A minibinder for a bacterial polymerase nucleotidyl transferase domain-containing protein

Target sequence: MKTKKEYIELLRSYFLNNAKGYGVVRMALFGSVVRNEQTENSDVDVAYEGEANLLLRSRMKQELESLFGCKVDLVRLRKQLAGSDFGKNISKDLVYV

Starting binder sequence: MSEEEEKEMELMRKQLKELGIPDILIDKILEIMFTGDDSPPNRAIIRKALKYVEEALKRKAAQ

Co-folded model of the target and the binder:
């Protein structure tokens, strides 16, 4: 099981080497990994900012799962939702890479 | 919704349809992606959609 620091480093590398070229603007970890509450069966929660593109989202989810060696729950952040209850809650836990 | 967002949504609808994703699921996916949020119920729907996309792309790659 990887540590929070290891996931941050992997995600930063993935963003710089892959996701940025896909047009992704930013990526972040959130959820149990950020809170140091992950278990071996926990999904790793990843957020990104970018265009609405489900095919790309599916590609990135699969690539991240291969890189992390575990299931990934990939969420797109929209600027329109930043002030919503959802956006405020998730922003408290975001660790941008 | 802007004209650009509507064009983007319709392009994605066409792409999802060509992948064989059911229309009912496509409608819900597009609603979430362009007007909704990624709250837990909506995340479950998107997770299902991502599985459909993954399976469809594998079928296409096998041709």
């Amino acid at each position: 099981m990887k540590t929070k620091k290891e996931y941050i480093e992997l995600l930063r590398s993935y963003f710089l080497n892959n996701a940025k070229g896909y047009g992704v603007v930013r990526m972040a970890l959130f959820g149990s990994v950020v809170r140091n509450e992950q278990t071996e069966n926990s999904d790793v929660d990843v957020a990104y900012e970018g265009e609405a593109n489900l095919l790309l989202r599916s590609r990135m989810k699969q690539e991240l799962e291969s890189l992390f060696g575990c299931k990934v729950d990939l969420v797109r952040l929209r600027k329109q939702l930043a002030g919503s209850d959802f956006g405020k809650n998730i922003s408290k836990d975001l660790v941008y890479v | 919704m802007s004209e650009e967002e509507e064009k983007e949504m319709e392009l994605m609808r066409k792409q999802l349809k060509e992948l064989g994703i059911p229309d009912i699921l496509i409608d819900k996916i597009l609603e979430i992606m362009f007007t909704g949020d990624d709250s837990p119920p909506n995340r479950a729907i998107i997770r299902k959609a991502l599985k459909y996309v993954e399976e469809a792309l594998k079928r296409k790659a096998a041709q």

The site on this nucleotidyl transferase domain protein combined a helix carrying Leu54, Leu55 and Arg57, a strand running from Asp73 to Arg76, and nearby residues including Ala52, Asn53, Arg78 and Phe86. The binder's three helices gathered around the target's Leu54 and Leu55, while the loop between its second and third helices lay against the strand and Phe86.

All structures here were computed, and every statement about binding rests on a prediction rather than a measurement. Each step made one or more replacements in the working design, the best variant up to that point.

The first step combined F34E and I46D. In the binder's second helix, Phe34 had rested on target Ala52 and made a backbone hydrogen bond to Arg78; Ile46, in the third, had grazed target Leu54 and Arg57. The modelled interface deteriorated sharply, and the pair was dropped. No reliable pose emerged. Charging two hydrophobic positions may have disturbed the interface or the binder's own fold.

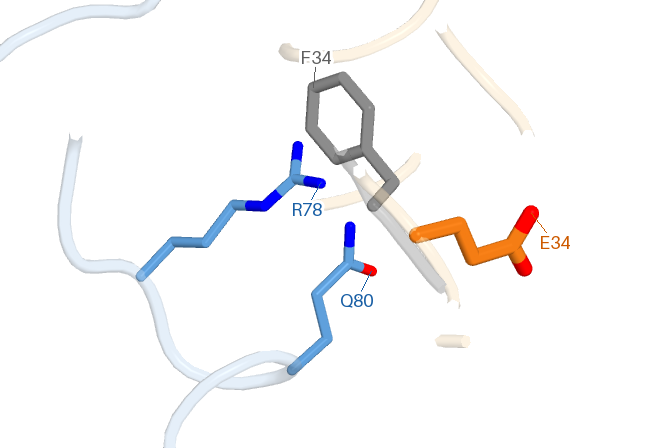
F34E near target Arg78 and Gln80, with the old binder overlaid on the new pose, the old side chain gray, the new one orange and target residues blue. Only one of the repeated predictions is pictured each time, with dashes for its possible hydrogen bonds; the text goes by what most predictions agree on, which may be fewer bonds.

E54S changed a third-helix glutamate that had leaned on target Gln62. By the model, binding was about as likely as before, so the glutamate stayed. Serine formed a hydrogen bond to Gln62, apparently an even trade.

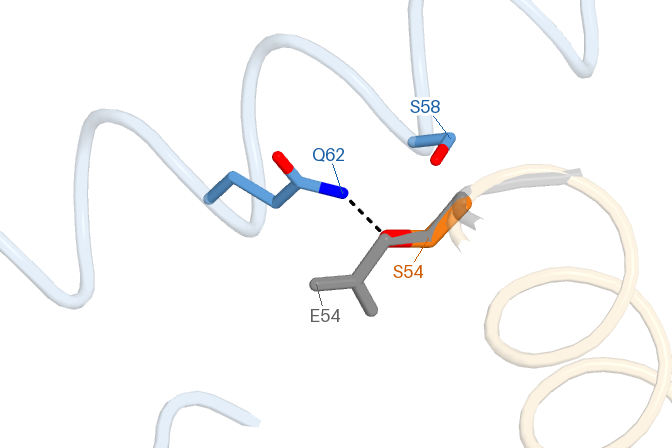
E54S beside target Ser58 and Gln62.

D38E lengthened an acidic residue in the binder's loop. Asp38 had formed a salt bridge with target Arg57, touched Val75 and Phe86, and hydrogen-bonded to the backbone of Arg76. The modelled interface improved, and D38E entered the working design. Glutamate kept all those partners, perhaps reaching them with less strain. Elsewhere, binder Arg43 met target Phe30, and binder Met33 left target Asn53.

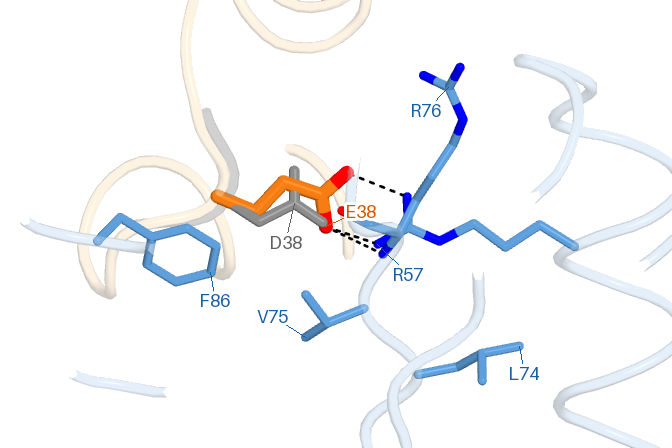
D38E among target Arg57, Leu74, Val75, Arg76 and Phe86.

A49G removed a third-helix methyl group at a position that only brushed target Leu54. The variant was more likely to bind, by the model, and was carried forward. Glycine had the same marginal contact, so the contacts did not explain the gain.

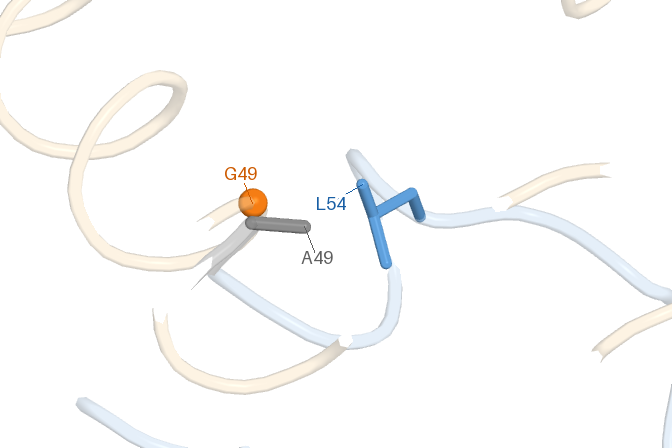
A49G near target Leu54.

Next, E38F put an aromatic ring in place of the loop glutamate that paired with target Arg57 and lay against Val75, Arg76 and Phe86. Predicted binding became far less likely, and Glu38 was retained. The binder could not be placed with confidence, plausibly because phenylalanine could supply neither the salt bridge nor the hydrogen bond to the target backbone.

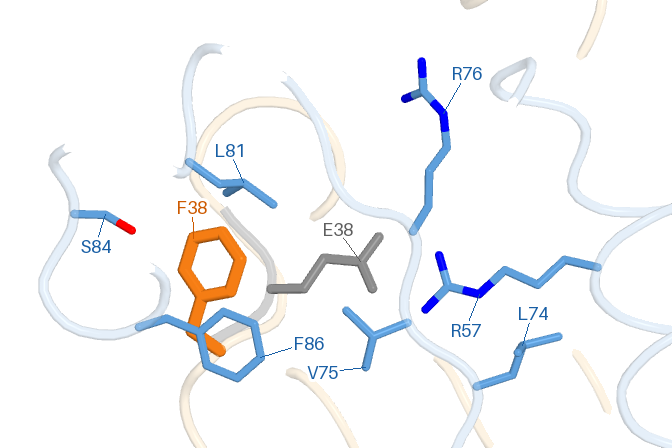
E38F with target Arg57, Leu74, Val75, Arg76, Leu81, Ser84 and Phe86.

In the binder's first helix, M12Y replaced a methionine lying against target Ala52 and Asn53. The modelled interface deteriorated greatly, and the replacement was discarded. Tyrosine touched the same residues, and contacts were even added elsewhere, leaving the cause unclear. A rigid ring may have fitted less comfortably than a flexible chain.

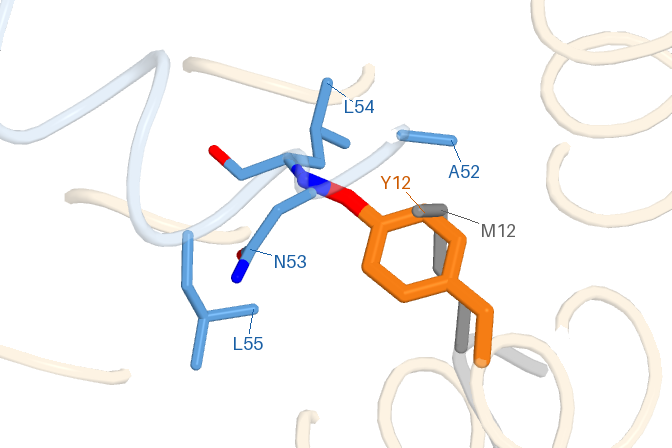
M12Y beside target Ala52, Asn53, Leu54 and Leu55.

T35S trimmed a threonine at the end of the second helix, where it had skimmed target Arg78. The model rated binding less likely, so threonine remained. Serine lightly touched target Arg78 and Leu81. Binder Glu5 traded a hydrogen bond to target Gln80 for a salt bridge with Arg78, while binder Gly36 and Asp37 lost their respective holds on Arg78 and Phe86. The threonine may have helped position the adjoining loop.

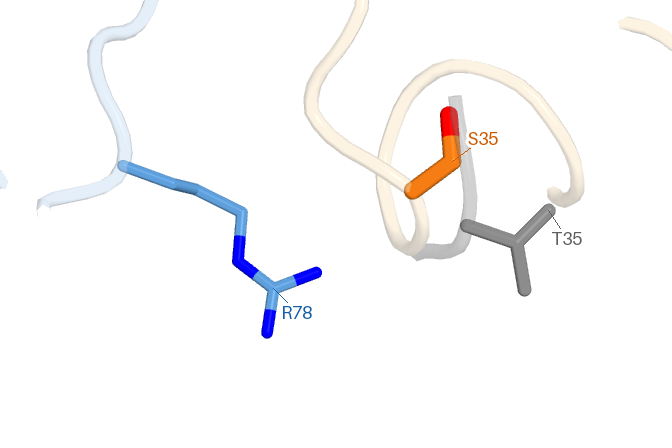
T35S next to target Arg78.

F34W enlarged the ring of the binder residue that sat on target Ala52 and bonded through its backbone to Arg78. The modelled interface deteriorated, and the working design stood. Tryptophan kept the bond but lost the Ala52 contact, and binder Gly36 lost its own bond to Arg78. The double ring was probably too broad to sit as phenylalanine had.

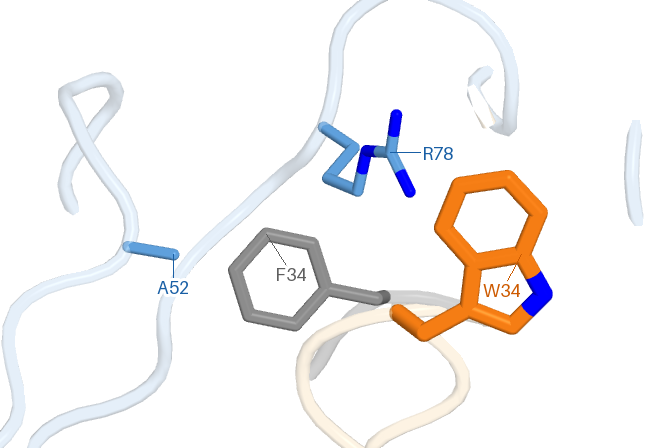
F34W with target Ala52 and Arg78.

I29V and S39L came together. The binder's second-helix Ile29 had pressed on target Leu54, and its loop residue Ser39 had scarcely reached Phe86. Binding became more likely, by the model, and both were kept. Valine preserved the Leu54 contact, leucine settled against Phe86, and binder Met12 shifted from target Ala52 to Leu54. Better hydrophobic cover of Phe86 was a plausible reason, although neither replacement was tested alone.

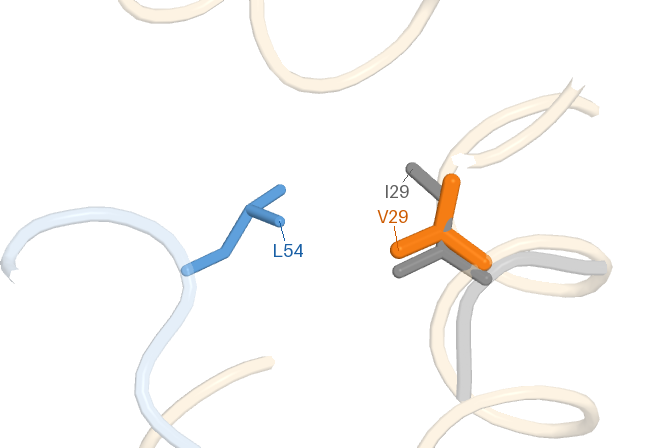
I29V against target Leu54.

M33F altered a second-helix methionine that spanned target Ala52, Asn53 and Leu54 and made a backbone hydrogen bond to Arg76. A large deterioration of the modelled interface followed, and methionine stayed. Phenylalanine touched target Ala52, Leu54, Arg57 and Arg76, but the Asn53 contact and the hydrogen bond disappeared. The ring may have held the binder's backbone away from the strand.

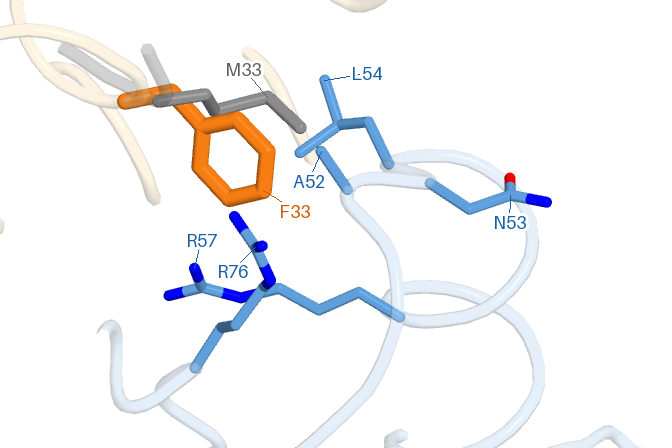
M33F among target Ala52, Asn53, Leu54, Arg57 and Arg76.

G36D added a side chain to the loop glycine whose backbone bonded to target Arg78. The model judged this variant far less likely to bind, and it was set aside. The bond survived, but binder Asp37 lost contact with target Phe86. Glycine can adopt backbone angles that are awkward for other residues, and the loop may have needed that freedom.

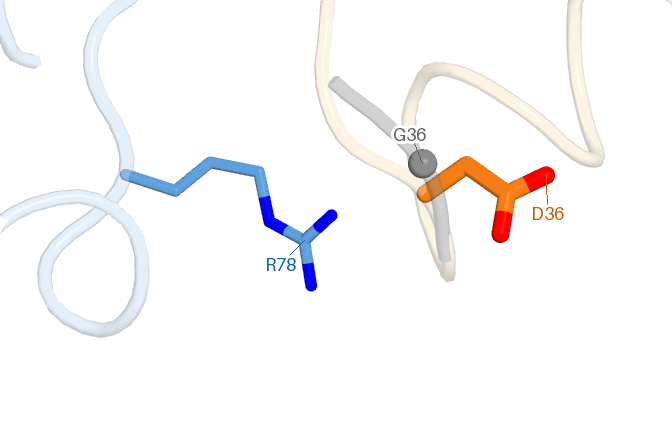
G36D beside target Arg78.

Another step paired V29I with L50Y. Binder Val29 had touched target Leu54, and Leu50, in the third helix, had nestled among target Leu54, Arg57 and Ser58. The modelled interface deteriorated severely, and neither was adopted. There was no dependable pose to inspect. Since earlier designs had accommodated Ile29, crowding by tyrosine was a reasonable suspicion, though the pair did not isolate it.

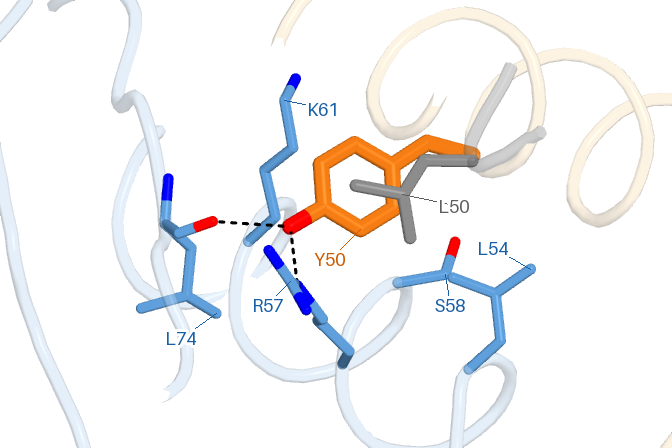
L50Y with target Leu54, Arg57, Ser58, Lys61 and Leu74.

F34Y added a hydroxyl to the binder ring resting on target Ala52. The predicted likelihood of binding hardly moved, and phenylalanine was kept. Tyrosine preserved both that contact and the backbone bond to target Arg78, suggesting that a single six-membered ring suited the position with or without a polar tip.

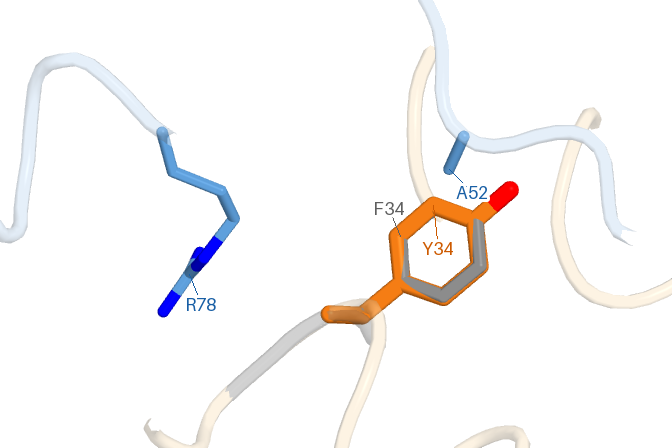
F34Y with target Ala52 and Arg78.

M12W returned to the first-helix methionine, which by then touched target Asn53 and Leu54. By the model, the binder was much less likely to bind, so the replacement was rejected. No trustworthy pose was found. As with tyrosine, aromatic bulk seemed a poor fit here.

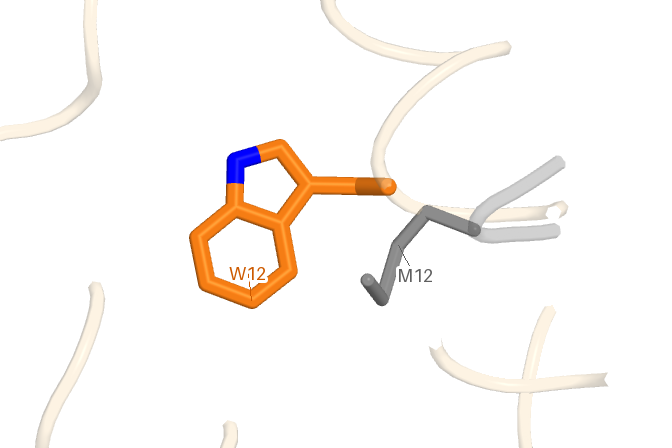
M12W with the old binder overlaid on the new pose and no target residue near enough to draw.

M12Q was then combined with I21M. Binder Met12 had lain against target Asn53 and Leu54, while Ile21, in the loop after the first helix, had no consistent target contact. The modelled interface improved, and both joined the working design. Glutamine stayed against Asn53 and hydrogen-bonded to the Leu54 backbone; the new methionine just reached Leu54. A slender chain with an amide tip may have suited that stretch of backbone, but the credit belonged to the pair.

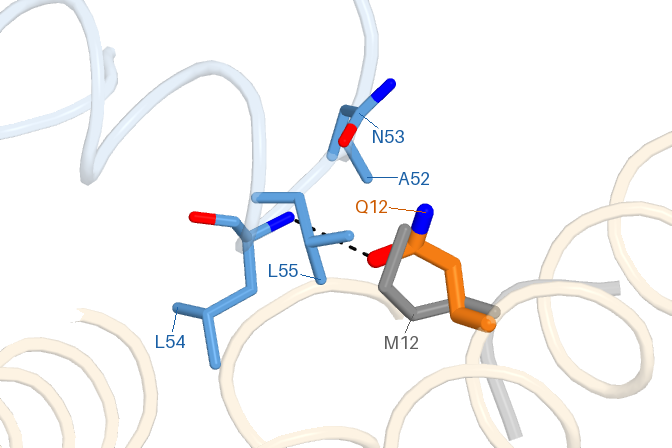
M12Q beside target Ala52, Asn53, Leu54 and Leu55.

L16T and E38W followed. The binder's first-helix Leu16 had contacted target Leu54, and Glu38 had engaged target Arg57, Val75, Phe86 and the Arg76 backbone. Predicted binding became far less likely, and both were abandoned. Threonine only grazed Leu54. Tryptophan spread over target Val75, Leu77, Phe86 and Ile90 without the salt bridge or hydrogen bond. The added hydrophobic contact apparently could not offset the losses at the two positions.

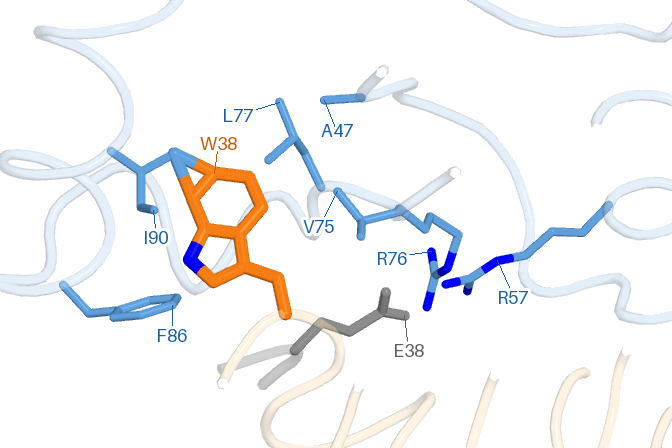
E38W among target Ala47, Arg57, Val75, Arg76, Leu77, Phe86 and Ile90.

M21Y replaced the loop methionine at the fringe of target Leu54. The modelled interface deteriorated greatly, leaving the working design unchanged. Tyrosine made fuller contact with Leu54, but binder Glu38 lost its bond to the target's Arg76 backbone. The ring may have nudged the whole binder out of position.

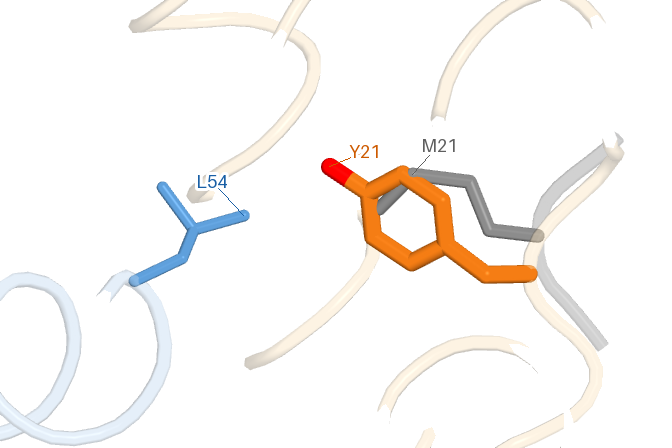
M21Y next to target Leu54.

M33I and G36I introduced two branched side chains. Binder Met33 had covered target Ala52, Asn53 and Leu54 and bonded through its backbone to Arg76, as binder Gly36 had to Arg78. The model found binding much less likely, and neither was carried forward. Ile33 kept its bond but lost Asn53, while Ile36 lost the bond to Arg78. Binder Asp37 and Glu38 also slipped off target Phe86 and Val75, respectively. Branching close to the backbone may have distorted this segment, with either replacement contributing.

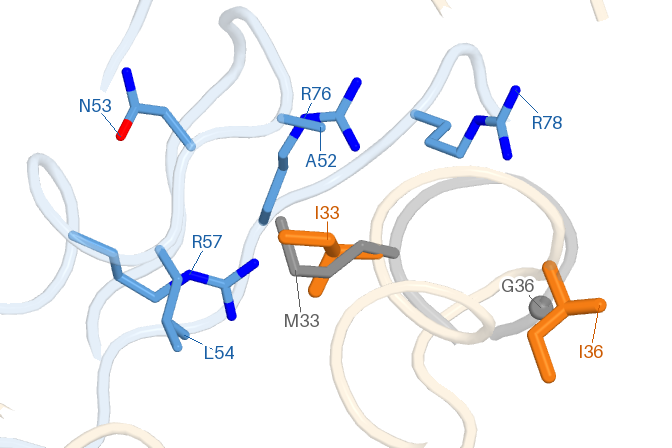
M33I and G36I with target Ala52, Asn53, Leu54, Arg57, Arg76 and Arg78.

The best design overall carried M12Q, I21M, I29V, D38E, S39L and A49G. Its interface was confidently predicted, and by the model it was far more likely to bind than the starting binder.

Final binder sequence: MSEEEEKEMELQRKQLKELGMPDILIDKVLEIMFTGDELPPNRAIIRKGLKYVEEALKRKAAQ

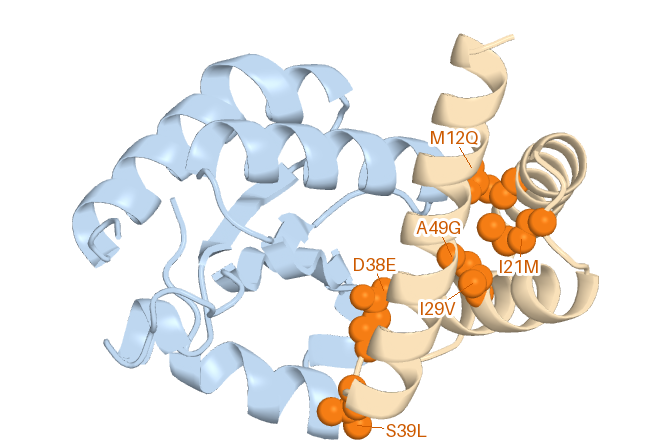
The whole final complex, with the target pale blue, the binder pale orange and side chains that differ from the start as orange spheres.

The predictions favored a binder that surrounded target Leu54 and Leu55 with nonaromatic hydrophobic side chains, here Leu16, Leu19, Val29, Met33, Leu50 and Val53. In the binder's loop they favored Glu38, reaching target Arg57 and the Arg76 backbone, and Gly36, bonded to Arg78. Just before that loop, position 35 did better with threonine than serine, and position 34 accepted phenylalanine or tyrosine. Binder Gln12 against the target backbone and binder Leu39 against Phe86 each belonged to a favorable pair, while Gly49 helped for no evident reason. Binder Arg43 and Arg47 formed salt bridges with target Asp73 but were never varied.

The predictions disfavored aromatic rings at binder positions 12, 21, 33 and 38, and possibly 50, along with tryptophan at 34, the loss of glycine at 36, and acids placed together at 34 and 46. Added bulk tended to fare poorly when it cost the hydrogen bonds to target Arg76 or Arg78.